User: My target is a DUF1488 domain-containing protein from Hyphomicrobiales, possibly just one domain of it: MSLNFPNQSRSYNASHDCVCFWGHESQFEVAFQIGSDALKRLNSTVPDDEEALLRVFDGNRVQIQKVAARAHAQKPDGFHRLSATDFG

The starting design is an antibody Fv: VH: EVQLVQSGAEVKKPGSSVKVSCKASGGNVRDFAVSWVRQAPGQGLEWMGGIFLAKDWINYAQKFQGRVTITADESTSTAYMELSSLRSEDTAVYYCARSPARELFMLDSWGQGTLVTVSS VL: NFMLTQPHSVSESPGKTVTISCTRSSGSITHQFVYWYQQRPGSAPTTVIYRNDQRASGVPDRFSGSIDSSSNSASLTISGLKTEDEADYYCQSFDHFTFQHVFGGGTKLTVL

How does it sit on the target?

Reply: All structures and binding effects here are computed, not measured. Numbering is sequential along each chain, with HC and LC marking the binder's heavy and light chains.

In HC CDR2, Lys55 forms a salt bridge with target Asp77 and joins Trp57 against target Phe79. In HC CDR3, Arg102 pairs with target Glu25, Leu104 covers target Gly78 and Phe79, and Phe105 meets target Glu29 and Ala31. The LC loops lie mostly across the target's strands, around its Trp22 and Glu29.

Each step is compared with the parent sequence, meaning the best design so far.

User: What happens to binding if we go with LC p.His31Trp?

Reply: It's predicted to be roughly unchanged. Histidine only grazes the target, whereas tryptophan rests on target Trp22 and makes a backbone hydrogen bond to target His24. LC Gln32 also reaches target Glu29. The added contacts bring no clear benefit, so the parent sequence stays.

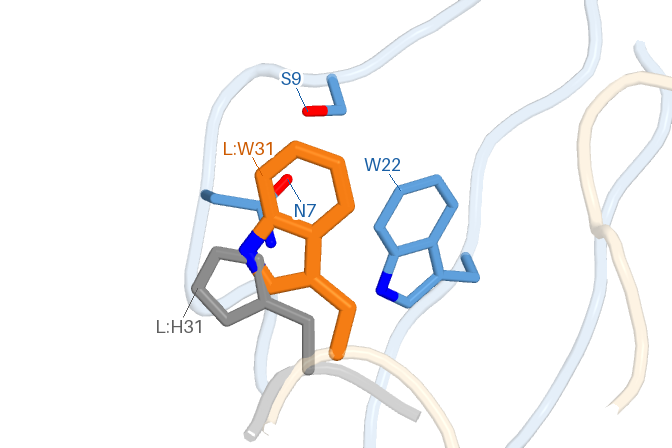
LC p.His31Trp near target Asn7, Ser9 and Trp22, with the old side chain gray, the new one orange and target residues blue. Only one of the repeated predictions is pictured each time, with dashes for its possible hydrogen bonds; the discussion ignores those that don't recur across predictions.

User: Is HC p.Arg102Gly better, worse or a tie?

Reply: Far worse, by prediction. Arginine bridges to target Glu25 and leans on target Phe28, and glycine has no side chain for either job. That loss is the likely cause, though the variant has no reliable pose to inspect.

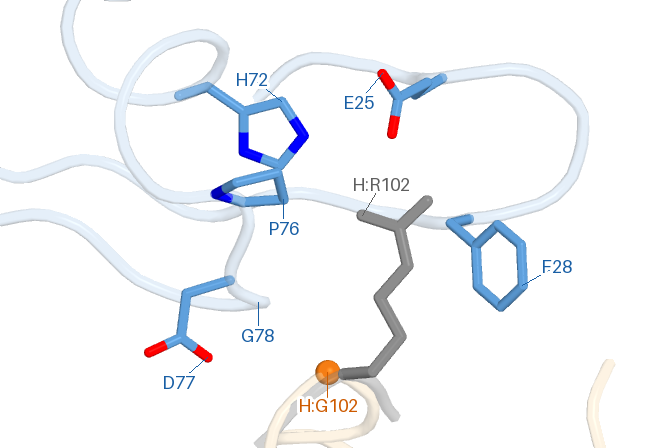
HC p.Arg102Gly near target Glu25, Phe28 and Pro76.

User: Estimate whether HC p.Arg102Pro improves, impairs or maintains binding.

Reply: It likely impairs it severely. No dependable structure emerges, but proline cannot replace the salt bridge to target Glu25 either, and its ring may distort the loop. Arginine stays.

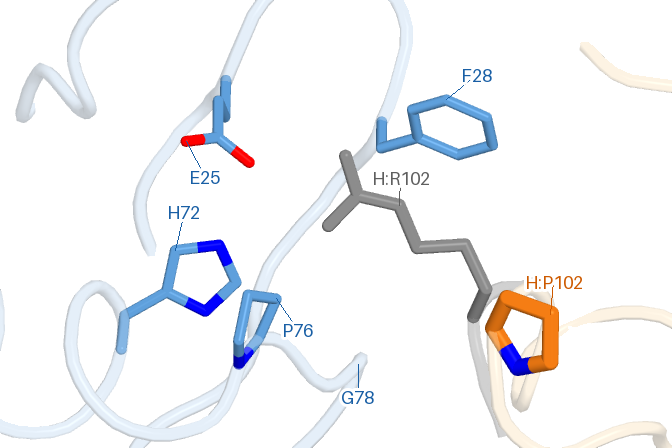
HC p.Arg102Pro beside target Glu25, Phe28 and Gly78.

User: What happens with HC p.Glu103Leu?

Reply: Nothing really, in the prediction. Both side chains lie against target Phe28, suggesting that this contact doesn't need the charge. The parent sequence keeps glutamate.

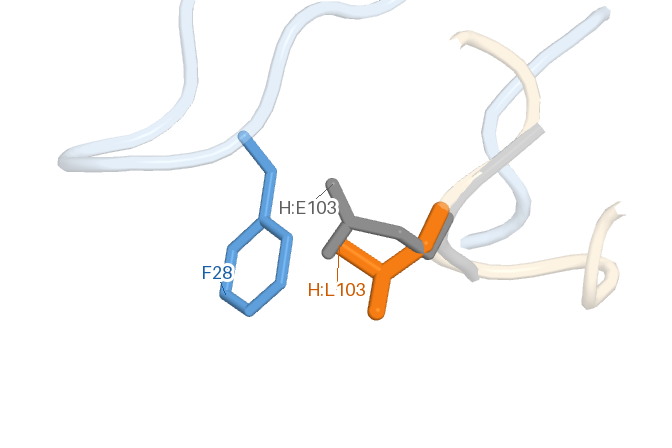
HC p.Glu103Leu beside target Phe28.

User: How would you tag HC p.Arg102Tyr/p.Leu104Ile?

Reply: Worse, as modelled. Tyrosine gives up arginine's contacts with target Glu25 and Phe28 and merely brushes target Asp77 and Gly78. Isoleucine covers target Gly78 and Phe79 as leucine does. The lost arginine contacts are the likelier cause, but this step doesn't separate the mutations. Neither is kept.

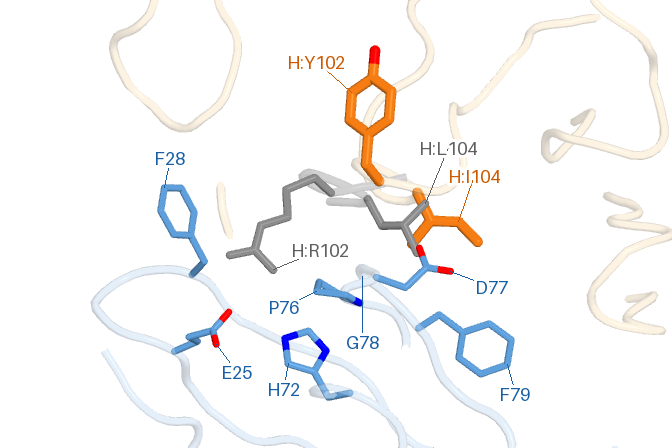
HC p.Arg102Tyr/p.Leu104Ile among target Glu25, Phe28, Gly78 and Phe79.

User: What is your estimate for HC p.Arg102Tyr/p.Phe105His?

Reply: It likely impairs binding greatly, and is dropped. The pair removes the partner of target Glu25 and puts a smaller, more polar ring where phenylalanine meets target Glu29 and Ala31. Either could hurt, and the pose is too uncertain to say more.

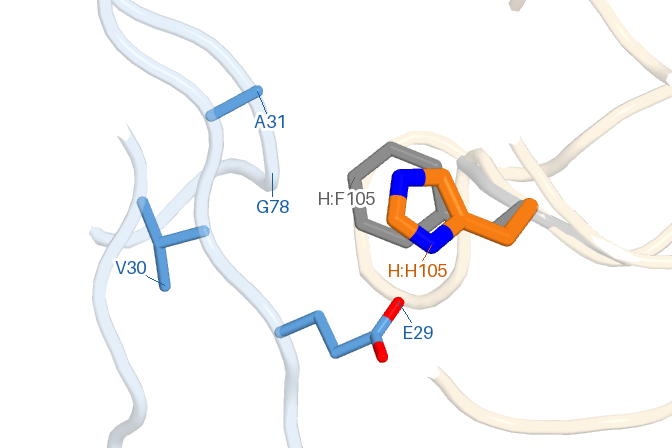
HC p.Phe105His, overlaid on the parent sequence's pose, near target Glu29, Val30 and Ala31.

User: What if we go with LC p.Phe97Ser?

Reply: Predicted binding improves. Serine keeps the backbone hydrogen bond to target Asn13 but sheds the ring's contacts with target Ser9, Arg10, Ser11, Cys20 and Trp22. Meanwhile, LC His31 gains a backbone hydrogen bond to target His24, LC Gln32 reaches target Glu29, and LC His96 meets target Ala31. Removing bulk may let the neighbouring residues settle closer. This becomes the parent sequence.

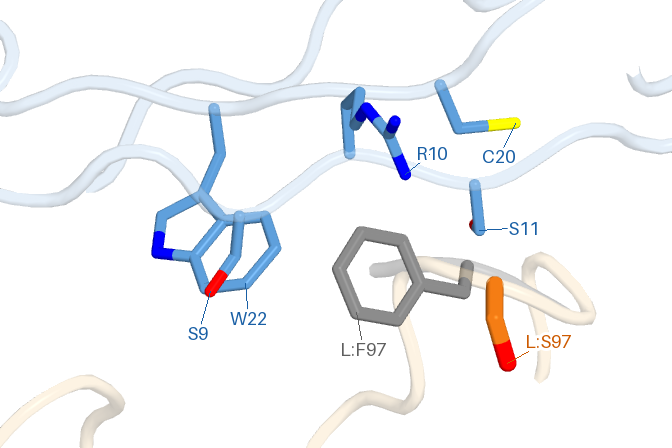
LC p.Phe97Ser near target Ser9, Ser11, Cys20 and Trp22.

User: Better, worse or tie for LC p.His96Val?

Reply: A predicted tie. Histidine touches target Trp22 and Ala31 and hydrogen-bonds to target Glu29, while valine sits against target Phe21 and Trp22. Nearby, LC His31 trades target Asn7 and His24 for Trp22, which LC Gln32 leaves. New nonpolar contact may offset the lost hydrogen bonds. The parent sequence stands.

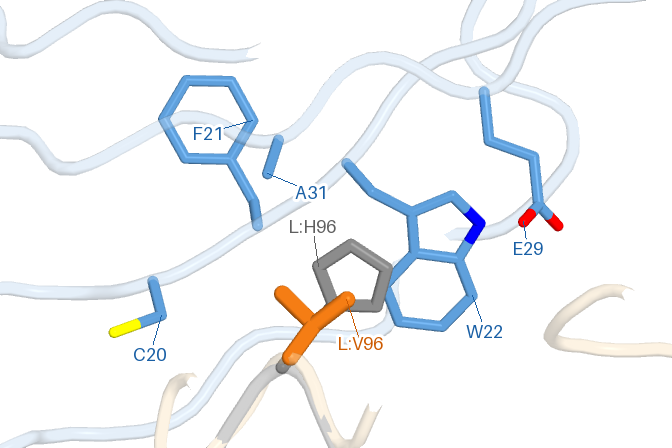
LC p.His96Val beside target Phe21, Trp22 and Glu29.

User: Does HC p.Ala101Asn/LC p.His96Asn improve, impair or maintain binding?

Reply: It likely impairs it sharply, so neither mutation is kept. In the parent sequence, HC Ala101 bonds backbone to backbone with target Gly78, and LC His96 bonds to target Glu29. Asparagine might disturb either site, but without a trustworthy pose the cause is unresolved.

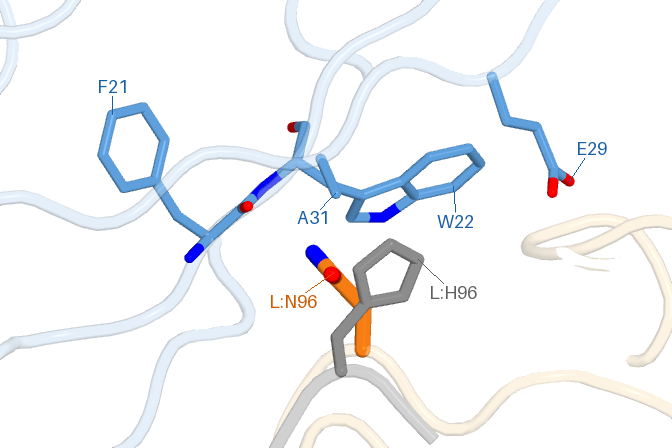
LC p.His96Asn near target Trp22, Glu29 and Ala31.

User: What does HC p.Trp57Phe do to binding?

Reply: It's expected to improve it. Phenylalanine keeps tryptophan's contact with target Phe79 and adds target His16, which also gains a hydrogen bond with HC Asn59. The smaller ring may fit better between those two target residues. This mutation is carried forward.

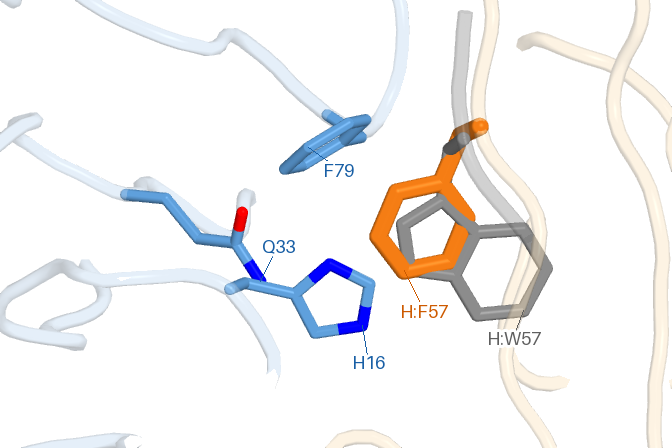
HC p.Trp57Phe with target His16, Gln33 and Phe79.

User: Which tag fits LC p.Ser97Gly?

Reply: Tie, as computed. Both residues hydrogen-bond to target Asn13 through their backbone, so the serine side chain probably adds little. Serine remains.

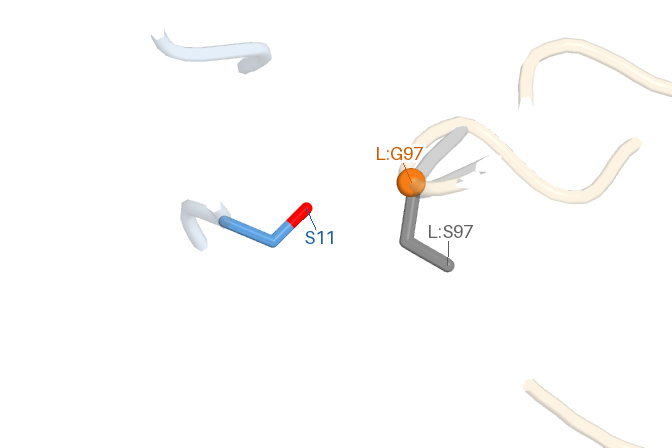
LC p.Ser97Gly beside target Ser11.

User: Estimate the effect of HC p.Arg102Lys/p.Phe105Tyr.

Reply: It likely impairs binding heavily, and is set aside. Lysine keeps the charge but lacks arginine's flat, branched tip for engaging target Glu25, Phe28 and Pro76. Tyrosine adds a hydroxyl to the ring lying on target Glu29 and Ala31. Either might spoil the fit, but the variant cannot be placed reliably.

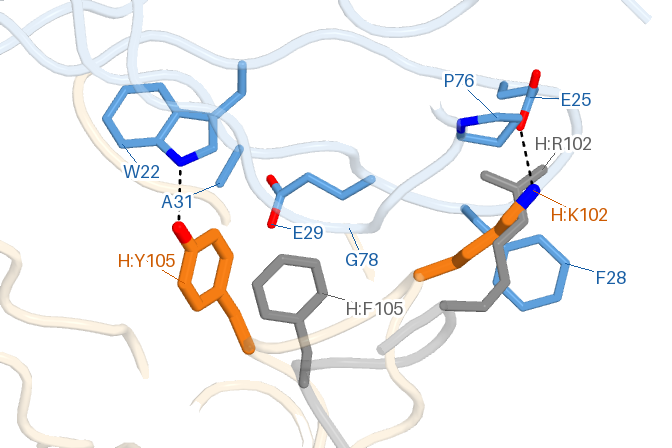
HC p.Arg102Lys/p.Phe105Tyr among target Glu25, Phe28, Glu29 and Ala31.

User: What happens if we go with LC p.His31Asp/p.His96Val?

Reply: Modelled binding improves. LC His31 touches target Asn7 and makes a backbone hydrogen bond to target Trp22; aspartate instead packs against that tryptophan. Valine again exchanges target Glu29 and Ala31 for Phe21 while keeping Trp22, and LC Phe33 loses target Phe28.

Valine alone ties in an earlier background, so the gain may come from aspartate or from the combination. The contacts don't settle which. Both enter the parent sequence.

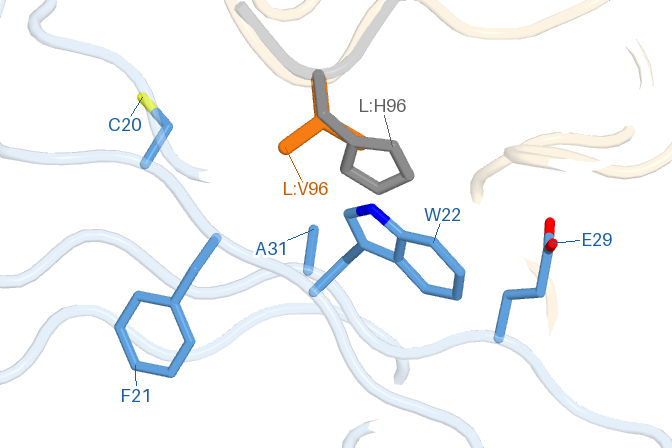
LC p.His96Val near target Phe21, Trp22, Glu29 and Ala31.

User: Tag LC p.Gln32Lys as better, worse or tie.

Reply: Far worse, in the prediction. Lysine keeps glutamine's contact with target Glu29 and adds a salt bridge to it, but LC Arg51 loses its hydrogen bonds to the backbone and side chain of target Gln27. The new charge may unsettle that arginine, though the contacts don't fully explain so large a drop. Glutamine stays.

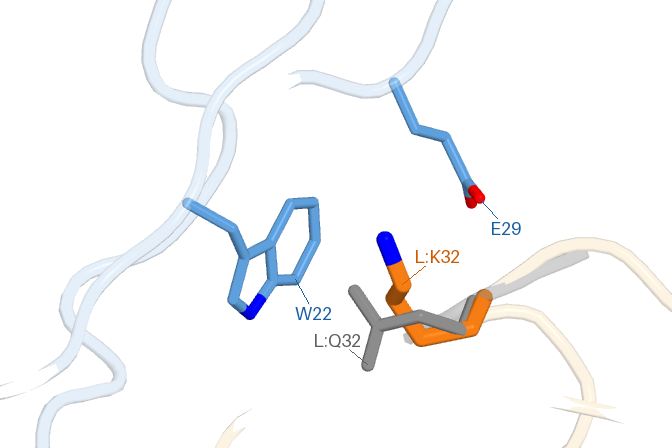
LC p.Gln32Lys beside target Trp22 and Glu29.

User: Would LC p.Phe33Tyr improve, impair or maintain binding?

Reply: It likely improves it. Tyrosine preserves the packing against target Gln27 and Glu29 and the backbone hydrogen bond to the latter. It also reaches target His24 and bonds to the backbone of target Gln27, presumably through its hydroxyl. LC Arg51 loses its bonds to Gln27 here too, so tyrosine may be taking over that role. The mutation joins the parent sequence.

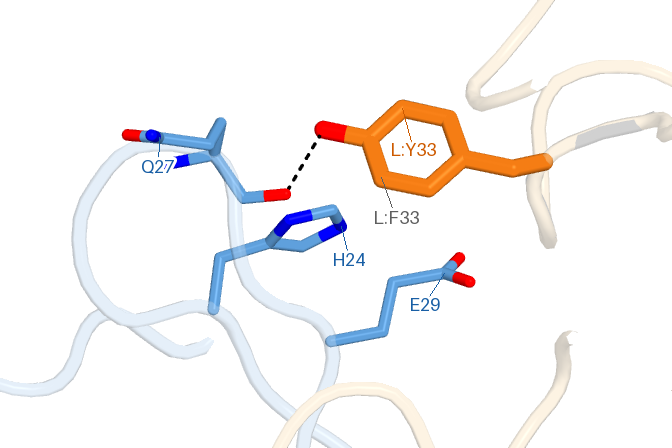
LC p.Phe33Tyr with target His24, Gln27 and Glu29.

User: What happens to binding with LC p.Gln32His?

Reply: It's predicted to get weaker. Histidine touches target Trp22 and Glu29, as glutamine does, and adds a hydrogen bond to Glu29, so the contacts don't explain the loss. A neutral, flexible amide may simply fit better, and glutamine is retained.

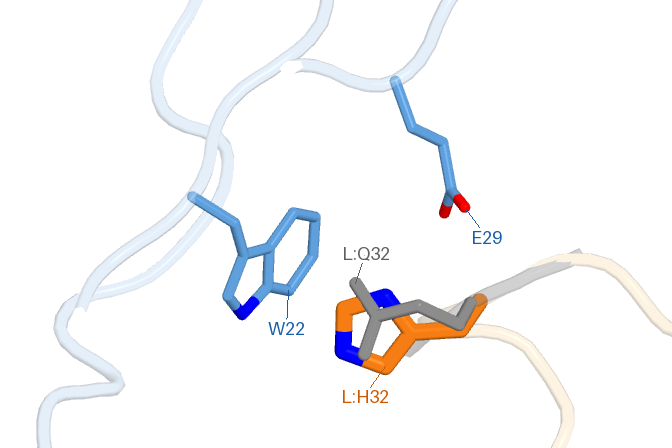
LC p.Gln32His near target Trp22 and Glu29.

User: How do you tag LC p.Thr98Tyr?

Reply: A computed tie. Either residue only skims target Asn13, suggesting a peripheral position. LC Ser97 gains a hydrogen bond to target Ser11, while LC Val96 loses target Phe21. The parent sequence is unchanged.

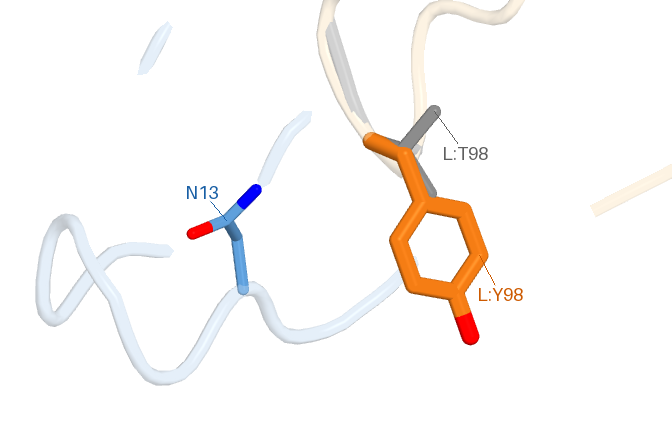
LC p.Thr98Tyr beside target Asn13.

User: Which design is best overall?

Reply: The one combining HC p.Trp57Phe with LC p.His31Asp/p.Phe33Tyr/p.His96Val/p.Phe97Ser. It is predicted to bind far better than the start, with a confidently modelled interface.

Its sequence is: VH: EVQLVQSGAEVKKPGSSVKVSCKASGGNVRDFAVSWVRQAPGQGLEWMGGIFLAKDFINYAQKFQGRVTITADESTSTAYMELSSLRSEDTAVYYCARSPARELFMLDSWGQGTLVTVSS VL: NFMLTQPHSVSESPGKTVTISCTRSSGSITDQYVYWYQQRPGSAPTTVIYRNDQRASGVPDRFSGSIDSSSNSASLTISGLKTEDEADYYCQSFDVSTFQHVFGGGTKLTVL

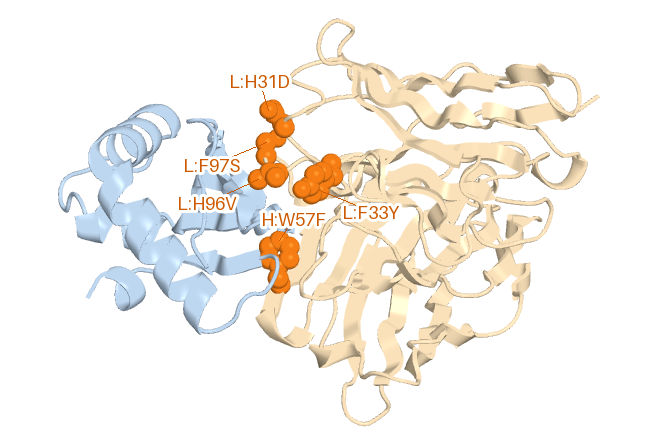
The final complex, with the target pale blue, the binder pale orange and side chains that differ from the start as orange spheres.

User: What does this target want from a binder?

Reply: On HC, the predictions favor Arg102 facing target Glu25 and Phe28. Every variant replacing it fares worse, although only glycine and proline are tested alone. They also favor phenylalanine over tryptophan at HC 57, against target His16 and Phe79. The best design keeps HC Lys55 paired with target Asp77, the backbone bond from HC Ala101, and nonpolar packing by HC Leu104, HC Phe105 and LC Phe99, though no step isolates their contributions.

On LC, the predictions favor tyrosine at 33 to bond with the target's backbone, a small residue at 97, glutamine at 32, and Asp31 together with Val96 around target Trp22. HC 103 and LC 98 each accept the one substitution tried.

They argue against phenylalanine at LC 97 and against lysine or histidine at LC 32, even though each makes extra contacts. In these models, a new contact has to be judged together with its effect on the neighbouring residues.